# Substitutions in a minibinder against a DMP19 domain protein

The target is the DNA mimic protein DMP19 C-terminal domain-containing protein from Bacteroidaceae.

Target sequence: MNALDNILEKIPYLSADDIIQTLGEEMYKGKDKDFPELDKLGNYPNFIQDAIYIIEFDTELAMNGIGGVLDNRTACLIPKIIKAFQNIGSNQEADILSQIYVINQTSPWSNEIETLGKSFYLYTDFDIWSLLETYVEQEKNKYIANTHLNRP

Starting binder sequence: MSAFERAVMEKYVELYELQSFESLVKILDTFVYYFAGEYGATEEEIERMERLADAVKAAGPESIDVLRELVS

Modelled complex:
């Protein structure tokens, strides 16, 4: 049982805010390396995958800017990150990242990438975390309700 | 103050300048562990920074002013 499986067992007892914070903690604890590979999350609930992808994007953007997002492990996750933004209702962030992704395929060091990258929520008044928290709370409640329906 | 500890505190200050304290609180521990991996921090260093993160959450945004002075 890995760290993510442990979080899933605790979902009925965790607030959405607790889930988000605990995911961020466990994603970067390197001591035991027992968090799943981020490109192999397909069997986990979709809202958990989405939260992980938003956290990974935020962390890389905060650390290394858009250049890091495009060069480091987030690079192979970008389509999943775009979908995660769409799922939480942040179509603006999804559109920005989609444009950057397309430009990066042909012009990887374009000044346009840097200009678009400064439009992300991190550099604006947009509160991505409230949006993610609301999404996680709603999806958590559906998840818990579905679990109860499946108990005999 | 180790390079790891300074890196965490500087990042907290930087992010507070960009976003609300409420938003920052959600990710404080994330950066402790992120930097711990990058700097090869000891368990003792990690525990100190975990306690710092808890103290920041408890004390509120004025704690960031203290951190700013420490890393200046």
């Amino acid at each position: 049982m890995n760290a993510l499986d442990n979080i899933l067992e605790k979902i009925p007892y965790l607030s959405a805010d607790d889930i988000i914070q605990t995911l961020g903690e466990e994603m970067y604890k390197g001591k035991d390396k027992d968090f799943p590979e981020l490109d192999k999350l397909g069997n986990y609930p979709n809202f958990i995958q989405d939260a992980i992808y938003i956290i990974e994007f935020d962390t890389e953007l905060a650390m290394n800017g858009i250049g890091g997002v495009l060069d480091n492990r987030t690079a192979c996750l970008i389509p999943k990150i775009i979908k995660a933004f769409q799922n939480i209702g942040s179509n603006q962030e999804a559109d920005i990242l989609s444009q950057i992704y397309v430009i990066n395929q042909t012009s990887p060091w374009s000044n346009e990438i840097e200009t678009l990258g400064k439009s992300f929520y991190l550099y604006t008044d947009f509160d991505i975390w409230s949006l993610l928290e609301t999404y996680v709370e709603q999806e958590k409640n559906k998840y818990i309700a579905n679990t109860h329906l499946n108990r005999p | 103050m180790s390079a790891f500890e300074r890196a965490v505190m500087e990042k907290y200050v930087e992010l507070y300048e960009l976003q609300s304290f409420e938003s920052l609180v959600k990710i404080l521990d994330t950066f402790v562990y992120y930097f711990a991996g990058e700097y090869g921090a000891t368990e003792e260093e990690i525990e100190r920074m975990e306690r710092l993160a808890d103290a920041v959450k408890a004390a509120g945004p004025e704690s960031i002013d203290v951190l700013r002075e420490l890393v200046s």

All structures and effects on binding described here are computed, not measured.

(1) The first design changes phenylalanine 31 to tyrosine in the starting binder, which serves as the initial reference. The phenylalanine, on helix 2, rests against target Thr59, Ala62 and Met63. The substitution is expected to help, and this design becomes the reference. Tyr31 stays against Ala62 and Met63 and forms a hydrogen bond to target Asp58, so the hydroxyl probably suits the polar edge of this patch. Nearby, binder Leu18 moves from target Leu122 to Tyr123, and binder Leu15 meets Ala62.

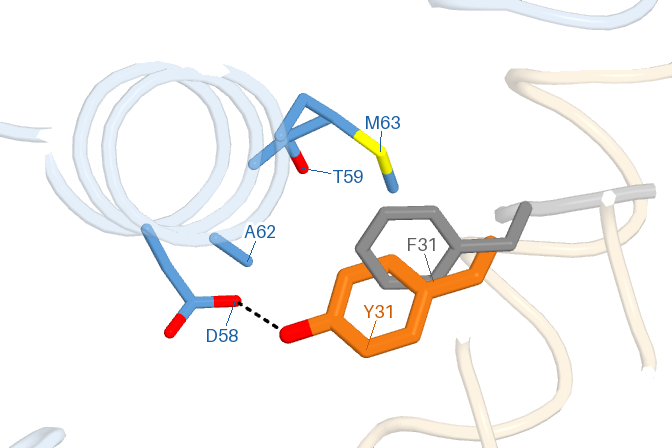
Phenylalanine 31 (old side chain, gray) to tyrosine (new side chain, orange), with target Asp58, Thr59, Ala62 and Met63 in blue. These views use one predicted model apiece and draw its polar contacts as dashes; only those that persist from model to model count as bonds in the text.

(2) On helix 1, leucine 18 to arginine replaces a side chain that lies against target Tyr123. This is expected to hurt greatly, and the reference stands. The complex cannot be modelled with confidence, so the arginine's contacts are unknown. A charged group may be a poor replacement for a nonpolar contact with the ring.

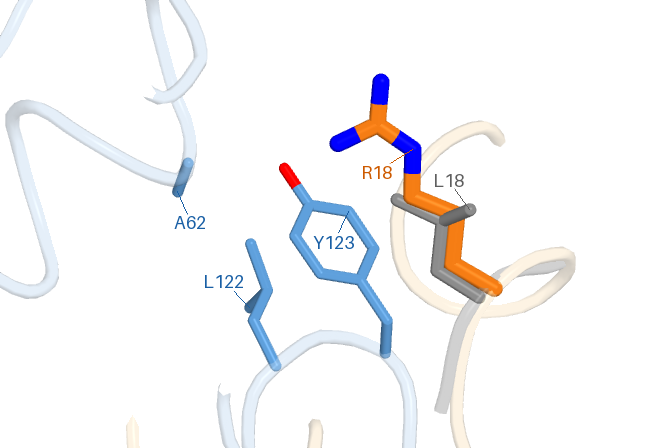
Leucine 18 to arginine, overlaid on the reference pose, with target Ala62, Leu122 and Tyr123.

(3) Glutamate 14 to lysine reverses the charge of a helix 1 residue that only grazes target Ala62. The reversal is expected to hurt severely and is not kept. No reliable binding arrangement emerges. So faint an original contact does not explain the result, although altered charge balance within the binder is one possibility.

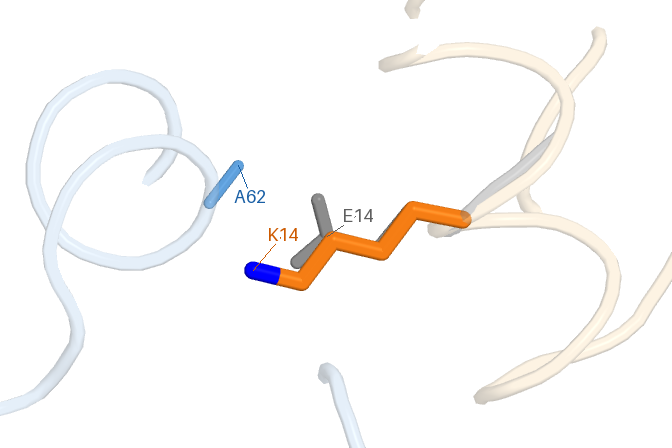
Glutamate 14 to lysine, overlaid on the reference pose, with target Ala62.

(4) Glutamine 19 to tryptophan alters a helix 1 residue in marginal contact with target Leu122 and Thr124. It is expected to hurt substantially, so glutamine stays. Trp19 lies against target Leu122 and Trp129, but binder Leu15 and Leu18 lose their packing, and binder Lys26 trades its salt bridge with target Asp127 for bridges with Asp17 and Glu133. The bulky ring may make room for itself by displacing helix 1.

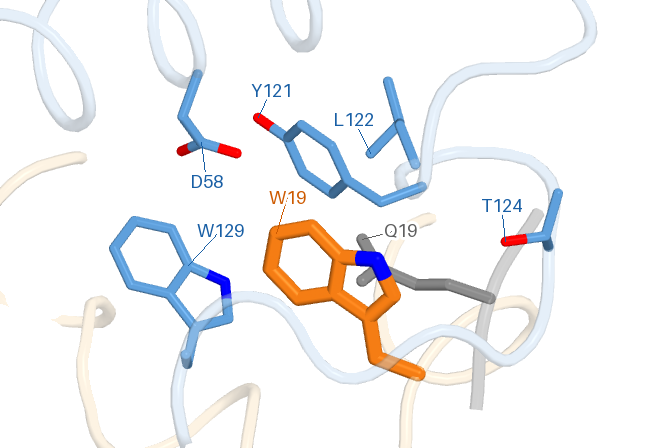
Glutamine 19 to tryptophan, with target Tyr121, Leu122, Thr124 and Trp129.

(5) Threonine 30 to tyrosine enlarges a helix 2 residue seated against target Gly24 and Tyr28. The substitution is expected to hurt, and the reference is unchanged. Tyr30 keeps those partners, reaches target Gln21 and Ile55, and hydrogen bonds to the backbone of target Ile20. However, binder Lys11, Leu15 and Leu18 all lose packing. A target glycine allows a close approach, which a large ring probably disturbs despite its added contacts.

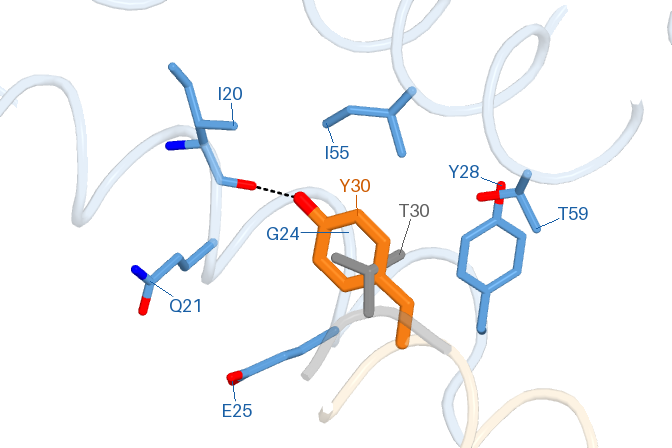
Threonine 30 to tyrosine, with target Ile20, Gln21, Gly24, Tyr28 and Ile55.

(6) Isoleucine 27 to valine shortens a helix 2 side chain that touches target Trp129. This is expected to help greatly, and the design becomes the reference. Val27 still touches Trp129, while binder Gln19 now lies against target Leu122 and hydrogen bonds to the backbone of Tyr121 and Leu122. Binder Leu15 and Leu18 lose packing, and Lys26 loses its bridge to target Asp127. Valine may let the binder settle so that Gln19 engages the target loop, outweighing those losses.

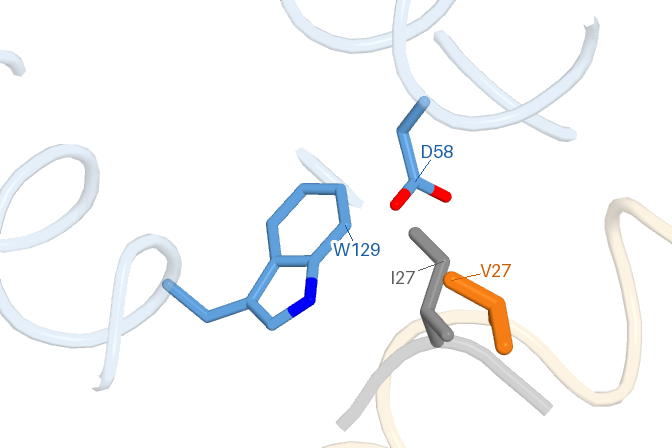
Isoleucine 27 to valine, with target Asp58 and Trp129.

(7) The next substitution is lysine 11 to glutamate, on helix 1. The lysine hydrogen bonds to the backbone of target Ala62 and runs alongside Met63. The change is expected to hurt severely, and lysine is retained. Glu11 touches Ala62 but has neither the hydrogen bond nor the Met63 contact. Lost packing and a negative charge facing an acidic target are plausible causes.

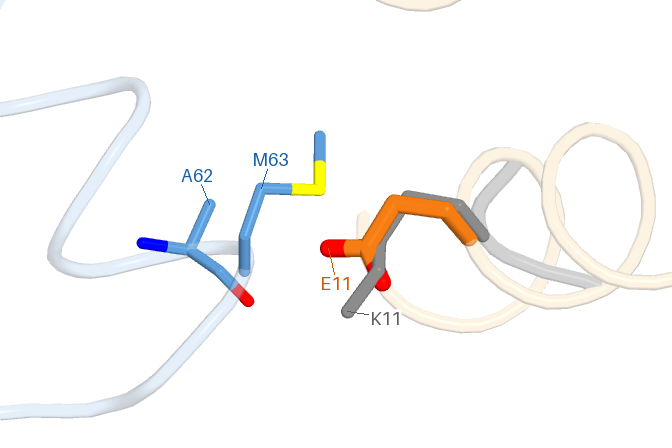
Lysine 11 to glutamate, with target Ala62 and Met63.

(8) Tyrosine 34 to asparagine replaces a helix 2 ring that sits among target Tyr28, Thr59 and Met63. It is expected to hurt greatly and is not carried forward. The binder can no longer be placed reliably on the target. Asparagine is probably too short and polar to span this largely nonpolar surface, and it is also less suited to a helix.

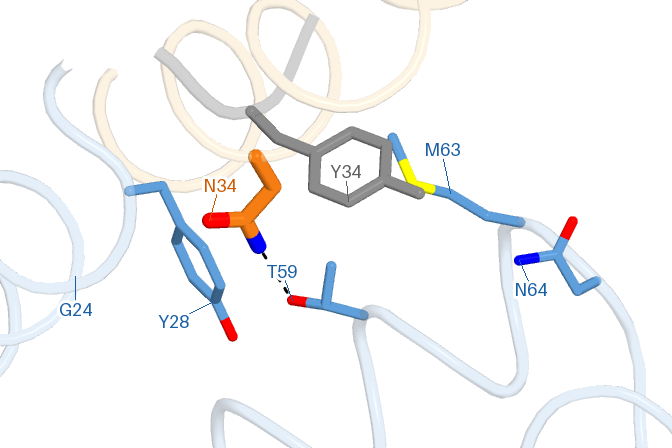
Tyrosine 34 to asparagine, with target Tyr28, Thr59, Met63 and Asn64.

(9) Leucine 18 to arginine is now made in the reference carrying Val27, where the leucine only brushes target Leu122, Tyr123 and Thr124. It is expected to hurt, though less than in design 2, and leucine stays. Arg18 lies against Leu122 and Tyr123, so a lack of contact is not the explanation. The cost may come from partly shielding a charged group from water.

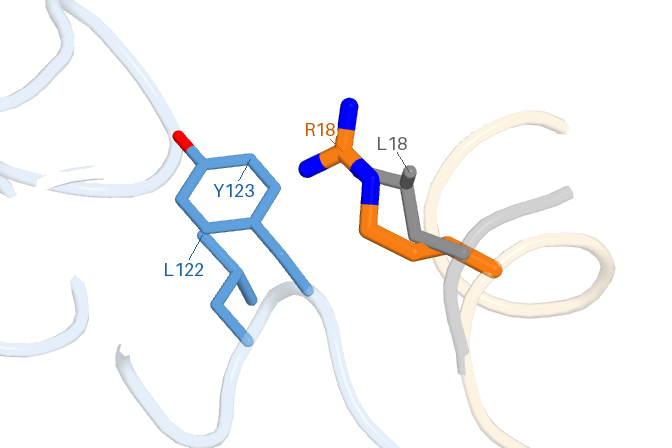
Leucine 18 to arginine, with target Leu122 and Tyr123.

(10) On helix 3, lysine 57 to leucine changes a residue that just reaches target Gln21. Little effect is expected, and the reference stands. Leu57 has no consistent target partner, while binder Leu18 gains contact with target Tyr123. Position 57 appears to contribute little to the interface.

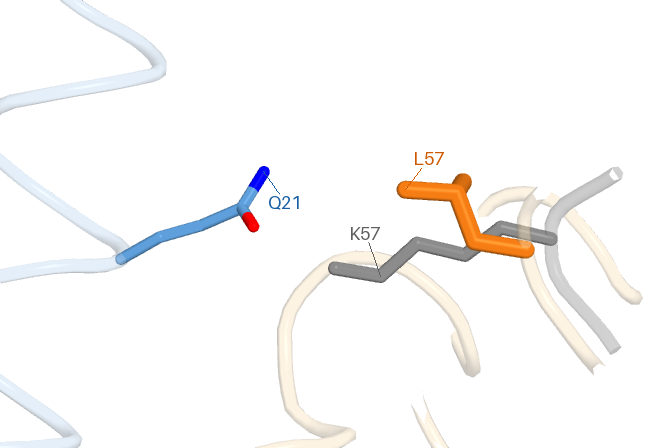
Lysine 57 to leucine, with target Gln21.

(11) Leucine 18 to tyrosine places a ring where the leucine skims target Leu122, Tyr123 and Thr124. This is expected neither to help nor to hurt, so leucine is kept. Tyr18 rests against Tyr123. Together with the arginine designs, this suggests that the position accepts an uncharged aliphatic or aromatic side chain more readily than a positive one.

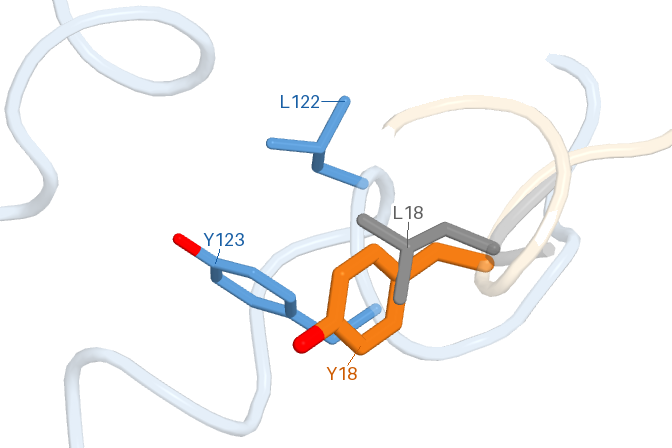
Leucine 18 to tyrosine, with target Leu122 and Tyr123.

(12) Serine 72 to asparagine alters the binder's last residue, which lies in a loop and has no lasting contact with the target. The expected effect is neutral, and the reference remains. Asn72 also finds no stable partner, as is reasonable for a polar exchange away from the interface.

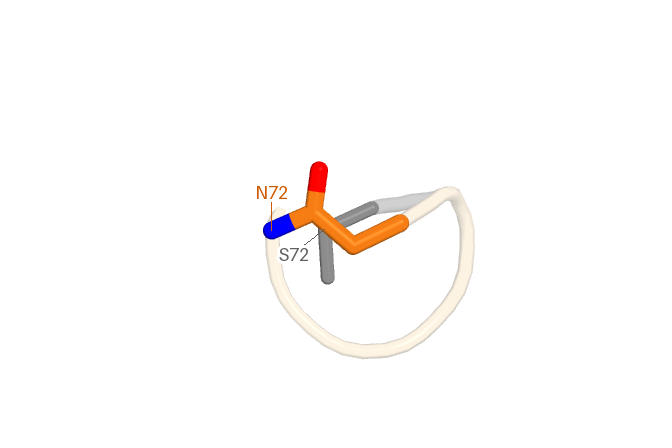
Serine 72 to asparagine, with no target residue near enough to show.

(13) Phenylalanine 35 to leucine changes a helix 2 residue lying against target Met63. The substitution is expected to help and is carried forward in a new reference. Leu35 preserves the Met63 contact. In addition, binder Lys11 hydrogen bonds to the Met63 backbone, binder Tyr34 hydrogen bonds to target Glu60, and binder Leu18 meets target Tyr123. Leucine probably supplies the nonpolar surface that methionine favors while leaving its neighbors more room to approach.

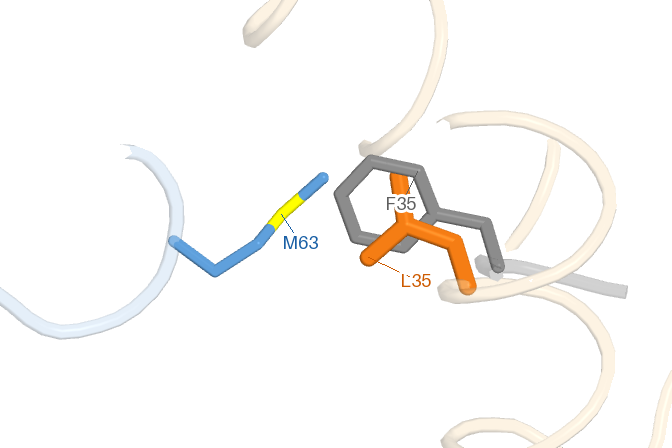
Phenylalanine 35 to leucine, with target Met63.

(14) Alanine 59 to glycine removes a methyl group from a helix 3 position with no regular target contact. No appreciable change is expected, and alanine stays. Gly59 likewise does not engage the target. Glycine often destabilizes helices, but no such cost is apparent in this prediction.

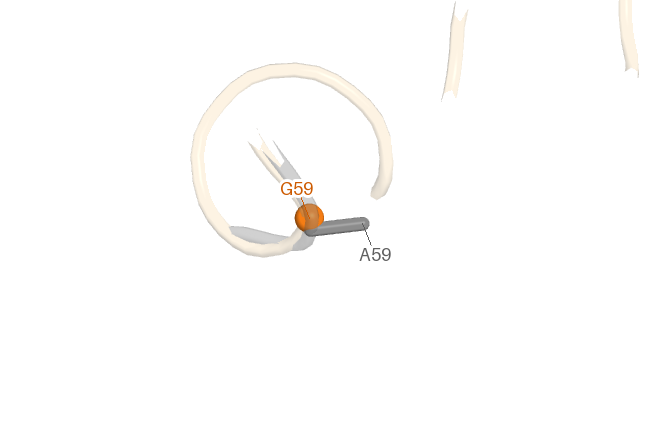
Alanine 59 to glycine, with no target residue close enough to appear.

(15) Valine 27 to glutamate introduces a charge where the valine meets target Trp129. It is expected to hurt, leaving the reference in place. Glu27 still touches Trp129, binder Leu15 gains target Ala62, and binder Tyr31 gains contacts with target Asp58 and Thr59. However, binder Gln19 loses its hold on target Tyr121 and Leu122. That loss, along with a carboxylate near Asp58, probably outweighs the gains.

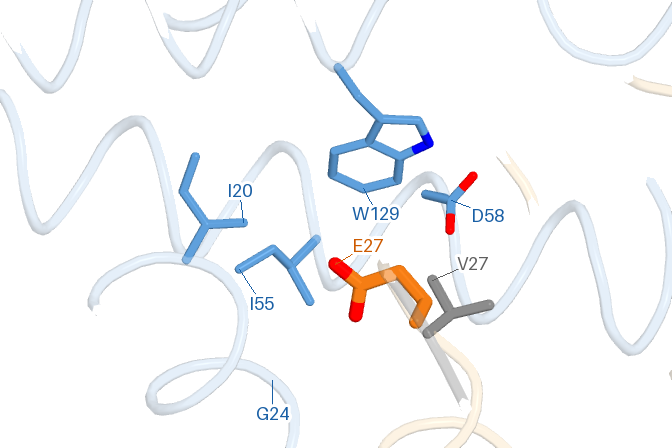
Valine 27 to glutamate, with target Ile20, Ile55, Asp58 and Trp129.

(16) Valine 27 to tryptophan puts a large ring at the same contact with target Trp129. The effect is expected to be about neutral, and valine is retained. Trp27 spreads across target Ile20, Gln21, Ile55 and Trp129, while binder Gln19 again lets go of target Tyr121 and Leu122. The broader nonpolar packing may compensate in a way that glutamate cannot. Size alone therefore does not account for the preferences at this position.

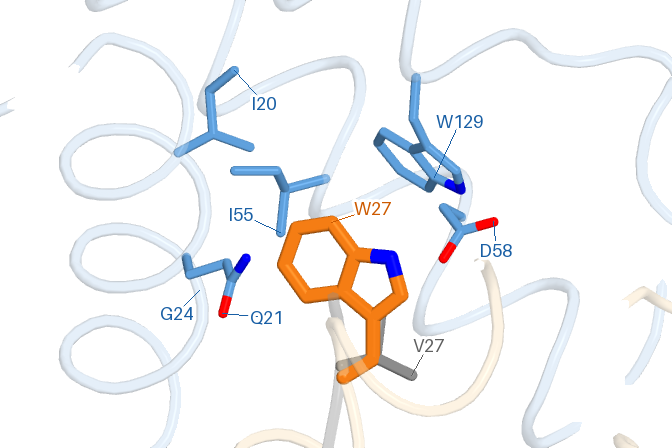
Valine 27 to tryptophan, with target Ile20, Gln21, Ile55 and Trp129.

(17) Threonine 30 to lysine replaces a residue that touches target Gly24 and Tyr28 and, in this reference, hydrogen bonds to the backbone of Glu25. This is expected to hurt greatly, so threonine stays. Lys30 keeps the packing, forms a salt bridge with target Asp58 and hydrogen bonds to Thr59. The Glu25 bond disappears, as do bonds from binder Lys11 and Gln19 to the target backbone. As with tyrosine, a longer side chain here seems to gain local contacts at the expense of helix 1.

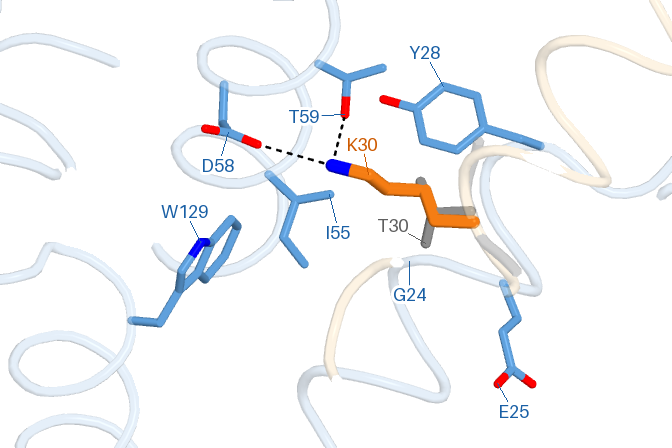
Threonine 30 to lysine, with target Gly24, Glu25, Tyr28, Asp58 and Thr59.

(18) Leucine 35 to glutamate changes a helix 2 side chain resting on target Met63. The substitution is expected to hurt substantially and is set aside. Glu35 remains against Met63, and binder Tyr31 gains a hydrogen bond to target Asp58. However, binder Lys11 and Thr30 lose their bonds to the target backbone at Met63 and Glu25, respectively. Holding a carboxylate against methionine, on an already acidic target, is probably costly.

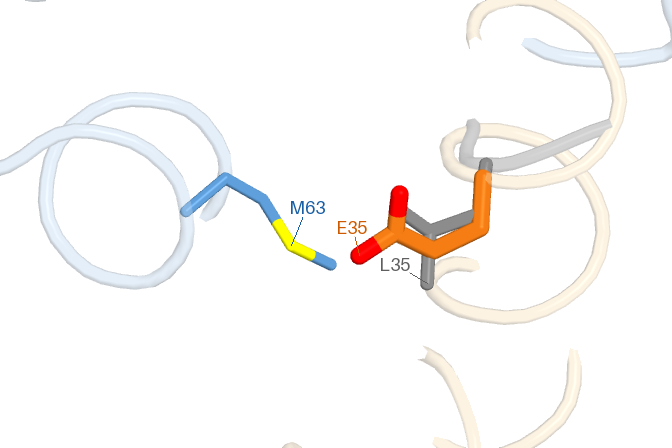
Leucine 35 to glutamate, with target Met63.

(19) Lysine 11 to histidine replaces a side chain that lies along target Met63 and hydrogen bonds to the backbone of Ala62 and Met63. It is expected to make little difference, and the reference stands. His11 keeps the Met63 packing without the hydrogen bonds, and binder Leu18 gains contact with target Leu122. Those bonds thus appear dispensable, which points to charge or lost packing as the difficulty with glutamate in design 7.

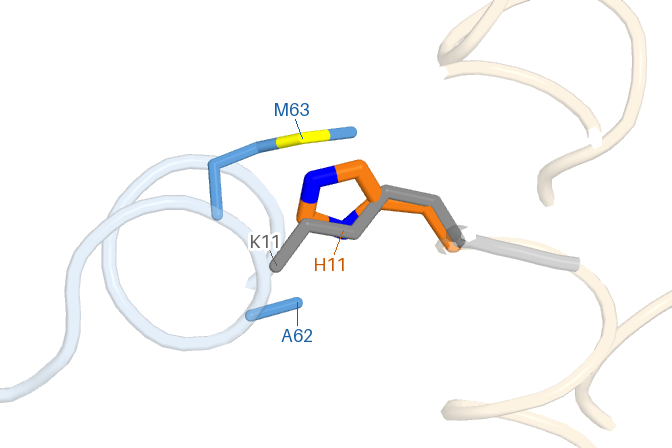
Lysine 11 to histidine, with target Ala62 and Met63.

The best design overall is design 13, which combines phenylalanine 31 to tyrosine, isoleucine 27 to valine and phenylalanine 35 to leucine. Together these substitutions are expected to help greatly relative to the start, and the interface is modelled with confidence.

Final binder sequence: MSAFERAVMEKYVELYELQSFESLVKVLDTYVYYLAGEYGATEEEIERMERLADAVKAAGPESIDVLRELVS

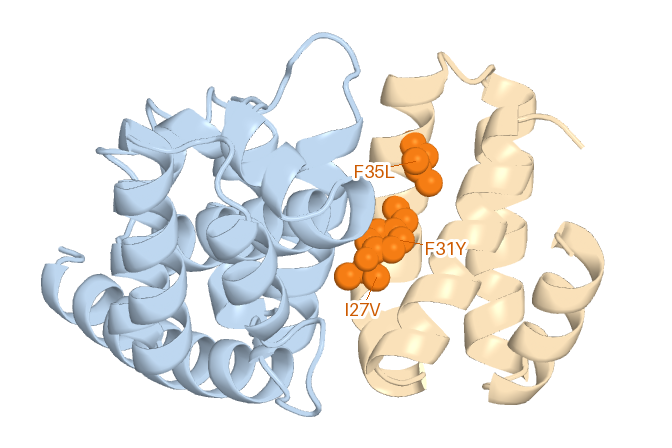
The final complex, with the target in pale blue, the binder in pale orange and the side chains that differ from the start as orange spheres.

The predictions favor a binder whose helix 2 carries most of the interface, with uncharged side chains gathered around target Met63. Binder position 34 suits a tyrosine, which spans target Tyr28, Thr59 and Met63 and hydrogen bonds to Glu60 and Asn64. Leucine is preferred at binder position 35 and tyrosine at 31, although the latter's bond to target Asp58 is absent from the final model. Binder position 30 favors a compact residue such as threonine opposite target Gly24, and position 27 favors valine or tryptophan against target Trp129. Binder Lys26 pairs with target Asp17 and Glu133, and binder Tyr33 covers target Glu25, Tyr28 and Lys29, but neither position is varied here.

On binder helix 1, the predictions favor glutamine at 19 to hydrogen bond to the target loop around Leu122, lysine or histidine at 11, and leucine or tyrosine at 18. The substitutions at binder positions 57, 59 and 72 matter little. The residues to avoid in the binder are glutamate at 11, 27 or 35, lysine at 14, arginine at 18, tryptophan at 19, asparagine at 34 and long side chains at 30. New contacts at one position are not expected to be enough when they come at the cost of helix 1's hold on the target.